# Mutating a minibinder against NifQ

The target was protein NifQ from Rhodobacter capsulatus.

Target sequence: MLHFPDPFATGPGPVIPAEALGFILAQGLRECAAGLGPLTARLGLSGADLAALRDRFAPGLELPDLDLPRPEAGPDQQAIETLILWRAGVATPEARWLAAILARRSMETRHLWEDLGLPSRPWLSGMIAHFLPGLAAANARNMRWKKFFYRQICSDAAFSLCLSPSCDDCDERAACFAPD

Starting binder: HPLTEAERKARRLRAMQREAKRFAAAFYRELQEDPSRAPRARRRYARGFRRLLREEGMTDDEIEFLMRFLDILLNLAVHAVREGDESFEKFLQ

The predicted pose of the binder on its target:
Amino acid sequence: MLHFPDPFATGPGPVIPAEALGFILAQGLRECAAGLGPLTARLGLSGADLAALRDRFAPGLELPDLDLPRPEAGPDQQAIETLILWRAGVATPEARWLAAILARRSMETRHLWEDLGLPSRPWLSGMIAHFLPGLAAANARNMRWKKFFYRQICSDAAFSLCLSPSCDDCDERAACFAPD
Amino acid sequence: HPLTEAERKARRLRAMQREAKRFAAAFYRELQEDPSRAPRARRRYARGFRRLLREEGMTDDEIEFLMRFLDILLNLAVHAVREGDESFEKFLQ
């Protein structure tokens, strides 16, 4: 049975990268219970990938929607996923699952660690450093992760044909390009 | 068991995404020779890829989706050239 720390506790516990995936699954389940869509759509994974991730990191957890395919992703989501896979430095199933999850959740408006249901920002960075070491190395300036992703795919030199409404239409554009 | 229409569509899209990666790899190699070519090369590869998509009978929505995918790969290629990151081309293969 997956164990979830109390979300109202003061201060984060120690970062345990494998447990981060349990928090991410729990957040997806909360969104499903709130009627926001199937788990595959909330996490950007097929039902088969969700089952494999569950078996590795949250054995015994019951998940809905395991018979559904991965929904189609828009171009910004595809770009961030492609960026993460390029930078990952490894070709593990965990890297593939996290690339999909991180890209999907980067489409949301909250800070990425909050949106993933993680206890704190160090949990996000610790998870990335453990499962995606090349990606951690690529963010040498230690930017907030969503800001890093959008900066990597939104550049002035390439902006003319690739532009989606992401950074320019984002209500939080200043945050996308602000210093950490 | 014969493929459904949805499965055939998905296979065609994946094939065109692989073609987009080939176009991005060629663009990357051209920029390694001379990065100042980026604006002209970008337009040339975009026109060539759009022509390929039309010849393959893709719908307007599919073309829009795939052209956006290519543009993102071309952006990443520029970043890879600026950083001297030789792994990008291998990733596209």

All structures and changes in binding were predicted computationally, and none was confirmed by measurement.

## Round 1: F65H, L76W and H79Y

With F65H, L76W and H79Y in binder helix 3, predicted affinity came back flat. The binder adopted a different pose, in which position 65 moved from target Q78 to A91. L76 had rested on target L83 and W86, whereas the tryptophan lay against Q78 and A79, with a backbone hydrogen bond to Q78. Position 79 traded its hydrogen bond to the backbone of target Q152 for packing on P75. The bulkier rings may have forced this rearrangement, and the starting design remained the parent.

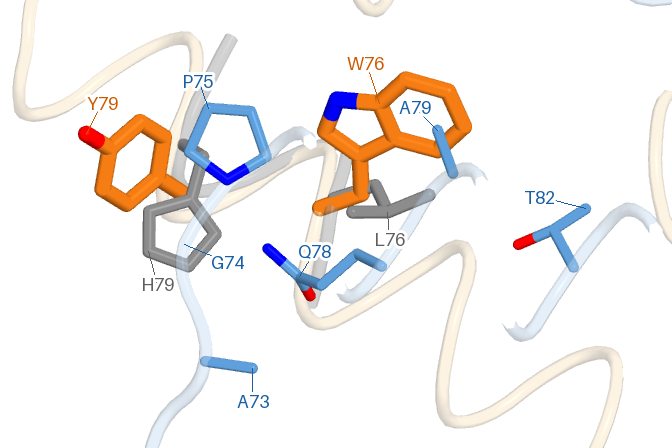
L76W and H79Y near target P75, Q78 and A79, with the old binder overlaid on the new pose, old side chains in gray, new ones in orange and target residues in blue. Throughout, dashed lines are the polar contacts of just the one model drawn; only those that persist from model to model count as bonds in the text.

## Round 2: R42V

Bearing R42V in helix 2, the binder was predicted to bind with essentially unchanged strength. The arginine had no consistent partner, while the valine found target F159. As the pose shifted, binder R14 and R43 formed salt bridges to target E72 and E172, but binder H79 and D85 lost their links to target Q152 and R87. Gains and losses plausibly cancelled, and the mutation was not kept.

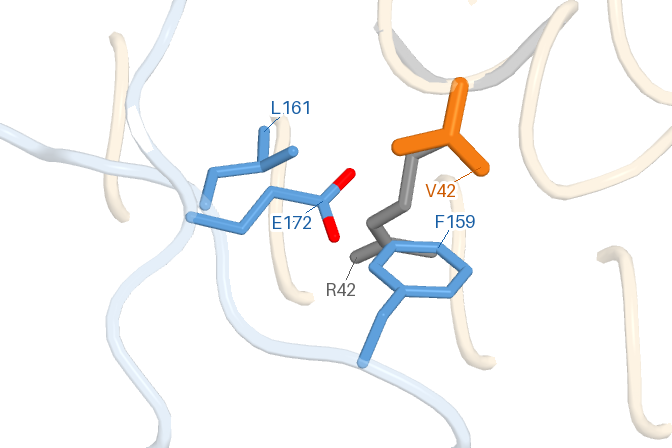
R42V near target F159, L161 and E172, with the old binder overlaid on the new pose.

## Round 3: F65S

Judged against the parent, F65S probably reduced predicted binding. The phenylalanine in helix 3 had leaned on target Q78, but the serine only grazed P75. The binder shifted and made some new contacts, yet its D85 and S87 lost their bonds to target R87 and W86. Those losses may have outweighed the gains, and the parent stayed.

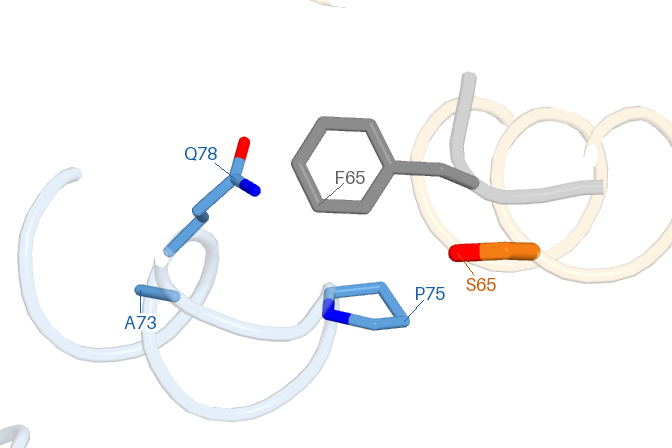
F65S beside target A73, P75 and Q78.

## Round 4: F88M

The computed effect of F88M on binding was probably negative. Both side chains reached from helix 4 to target W86, though a flexible methionine may cover an indole less well than a flat ring does. Binder L76 also left target W86 for I153, and binder R68 came away from target P75. F88 was retained.

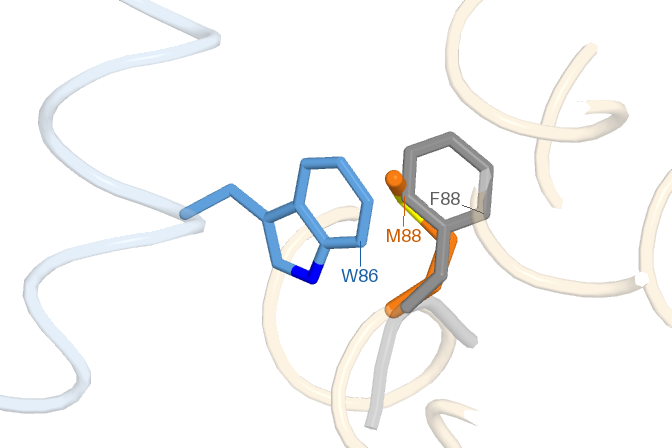
F88M beside target W86.

## Round 5: F65H and D71S

F65H and D71S, both in helix 3, left the binder's modelled hold tighter than the parent's. The contacts did not explain why: the histidine merely brushed target Q78, where phenylalanine had packed, and position 71 had no lasting partner before or after. Removing a negative charge might have helped, but neither mutation was tested alone. The pair was carried forward as the new parent.

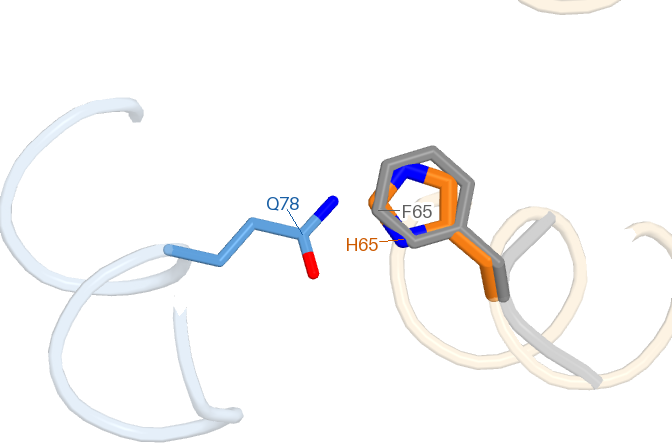
F65H beside target Q78, with the old binder overlaid on the new pose.

## Round 6: H65F and S87N

For H65F with S87N, predicted affinity went down. The restored phenylalanine settled on target G74 and P75 in a shifted pose, and binder I72 lost its packing against target Q78 and T82. In helix 4, the longer asparagine failed to keep serine's hydrogen bond to target W86. Either mutation could have been responsible, and both were dropped.

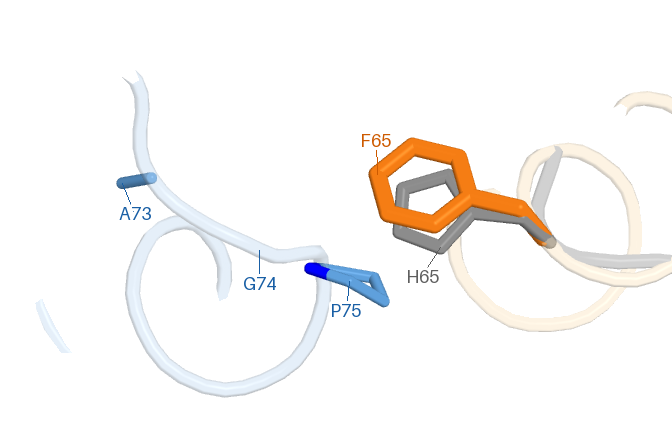
H65F near target A73, G74 and P75, with the old binder overlaid on the new pose.

## Round 7: R82K

Carrying R82K in helix 3, the binder was expected to bind about as strongly as the parent. Lysine preserved the positive charge and touched target L163, whereas arginine had made no stable contact. Binder R42 and V78 also reached target F159, but this extra packing apparently added little. The parent was unchanged.

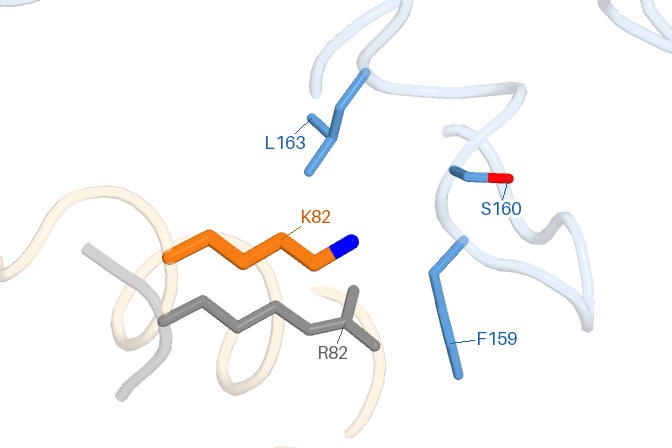
R82K near target F159, S160 and L163.

## Round 8: L73Y and D85V

Relative to the parent, L73Y with D85V brought a large reduction in predicted binding. L73 in helix 3 had only skimmed target T82, while D85, in the following loop, had packed against target W86 and paired with R87. The mutant could not be placed reliably, so its contacts were unknown. Valine cannot form that salt bridge, and tyrosine may have been too bulky for its site. Neither was kept.

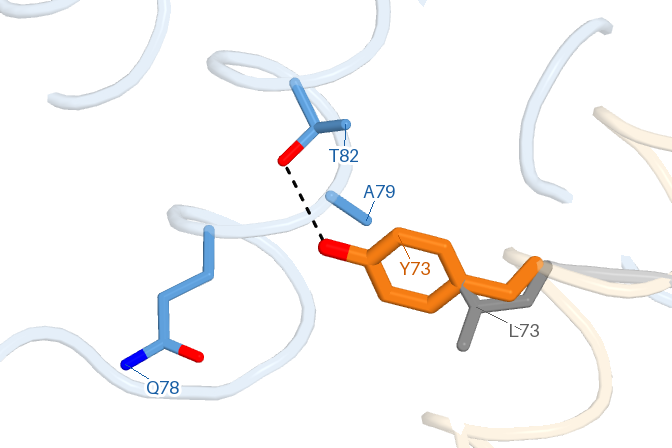
L73Y near target Q78, A79 and T82, with the old binder overlaid on the new pose.

## Round 9: R68V and S87M

The modelled effect of R68V and S87M on binding was negative. Valine in helix 3 still met target P75, as arginine had, but methionine in helix 4 gave up the hydrogen bond to target W86. Binder D85 also lost target R87, and a new salt bridge from binder R42 to target D156 evidently did not compensate. As in round 6, the result suggested a role for the serine hydroxyl without isolating it. The parent stood.

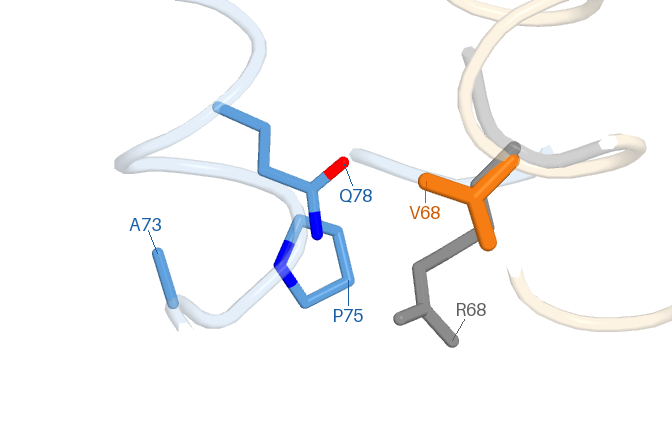
R68V beside target A73, P75 and Q78.

## Round 10: R68I, A80G and D85Y

R68I, A80G and D85Y left the predicted hold far looser than the parent's, with no trustworthy pose to inspect. Binder R68 had lain against target P75, and binder A80 and D85 against target W86. Glycine removed a packing methyl from helix 3, and tyrosine removed the charge that paired with target R87. Loss of D85, shared with round 8, was a reasonable but unproven suspect. All three were discarded.

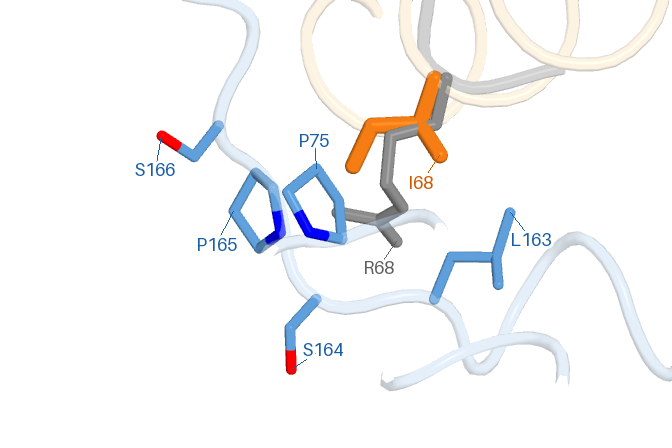
R68I near target P75, L163 and P165, with the old binder overlaid on the new pose.

## Round 11: G48A, D60P and I72G

With G48A, D60P and I72G, predicted affinity rose sharply. I72 in helix 3 had contacted target Q78, A79 and T82, whereas glycine scarcely reached A79 and I153. The pose shifted, bringing binder R14 into a salt bridge with target E72, binder Q17 into a hydrogen bond with target Q78, and binder H65 onto target G74. Removing the branched side chain may have let the helix seat more closely.

Positions 48 and 60 made no persistent target contact in either design, although alanine could have steadied helix 2 and proline could have restrained the backbone early in helix 3. The credit could not be divided, and all three entered the new parent.

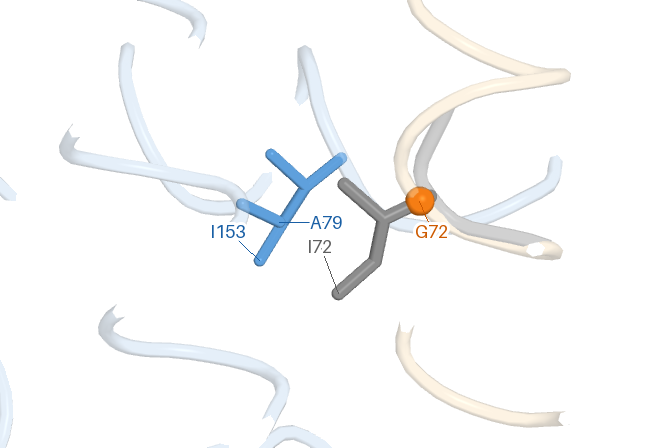
I72G near target A79 and I153, with the old binder overlaid on the new pose.

## Round 12: Q17M

Bearing Q17M in helix 1, the binder was predicted to bind more strongly. Glutamine had hydrogen-bonded to target Q78, and methionine packed against the same residue. Nonpolar cover may have been worth more here than a hydrogen bond competing with water. The gain came despite loss of the salt bridge from binder R14 to target E72, and this design became the parent.

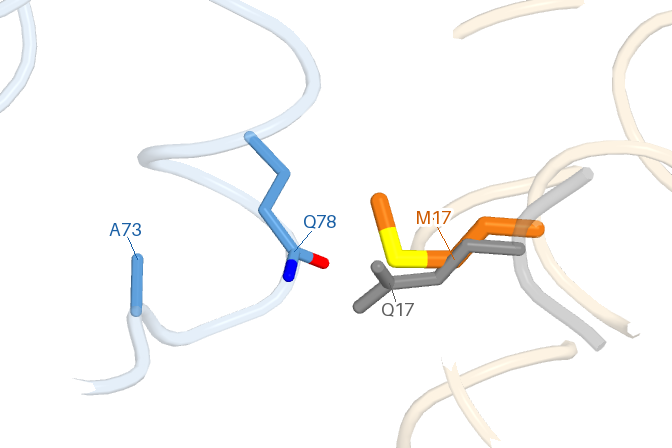
Q17M beside target A73 and Q78.

## Round 13: H65N, G72V and N75L

Compared with the parent, H65N, G72V and N75L in helix 3 greatly reduced computed binding. Position 65 kept target P75 but lost G74 and the hydrogen bond to Q78, while valine put bulk back against target A79. Leucine packed on target I153 and F159, but its side chain could not replace asparagine's hydrogen bonds to the backbone of target I153 and C154. The pose moved, separating binder M17 from target Q78 and binder R68 from target D76. Crowding and lost polar anchors could both have contributed, and none of the mutations was kept.

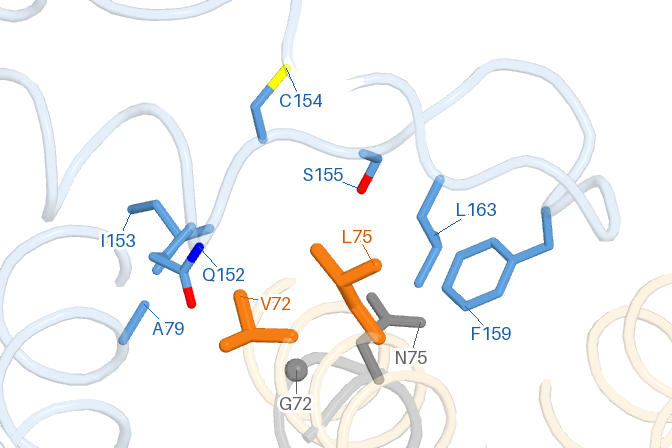
N75L and G72V near target A79, I153, C154 and F159.

## Round 14: F88W and F91W

The predicted effect of F88W and F91W on binding was strongly negative. Both helix 4 positions still touched target W86, and binder W91 kept target L85 while extending to G89 and V90. Along helix 3, however, binder H65, F69 and N75 lost contacts with target Q78, A79 and C154, respectively. The larger rings may have disturbed the seating of that helix, and the parent was retained.

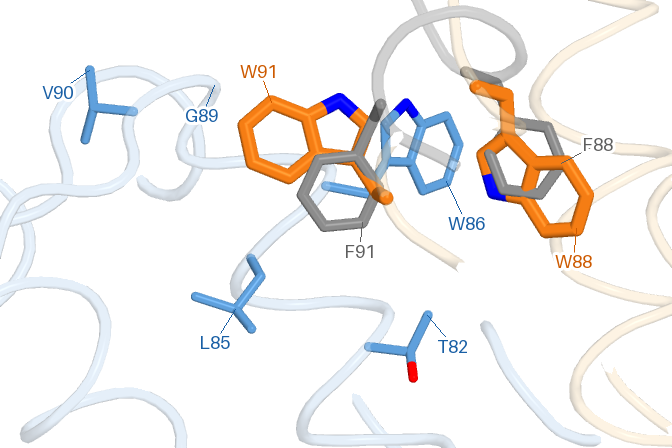
F91W and F88W near target L85, W86, G89 and V90.

## The final design

The best design came from round 12 and carried Q17M, G48A, D60P, F65H, D71S and I72G. It was predicted to bind far better than the start, with a confidently modelled interface.

Final binder: HPLTEAERKARRLRAMMREAKRFAAAFYRELQEDPSRAPRARRRYARAFRRLLREEGMTPDEIEHLMRFLSGLLNLAVHAVREGDESFEKFLQ

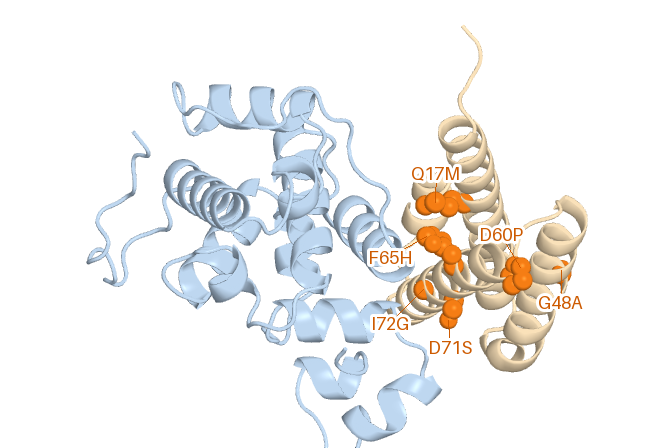
The final complex, with the target in pale blue, the binder in pale orange and side chains that differ from the start as orange spheres.

## What NifQ wants from a binder

The predictions favored moderately sized nonpolar groups around target W86, supplied by binder L76, A80, F88 and F91. Beside them they favored a small hydroxyl at binder 87 to bond with target W86, and acids at binder 83 and 85 facing target R87. At target R151 to D156, the preferred design offered polar side chains: binder N75 and H79 bonded to the backbone, and binder R82 paired with target D156.

Around target G74 to A79, the models favored histidine at binder 65 and methionine at 17, with binder F69 packing alongside and binder R68 pairing with target D76. Glycine appeared to suit binder 72, although it arrived together with alanine at 48 and proline at 60, just as histidine at 65 arrived with serine at 71.

The predictions argued against replacing binder D85, S87 or N75, restoring bulk at 72, or enlarging both 88 and 91 to tryptophan, though each warning came from combined mutations. Serine at binder 65 and methionine at 88 were probably unfavorable on their own. Extra packing on target F159 never accompanied a predicted gain, so the models gave no reason to pursue it at the expense of the contacts around target Q78, W86 and R87.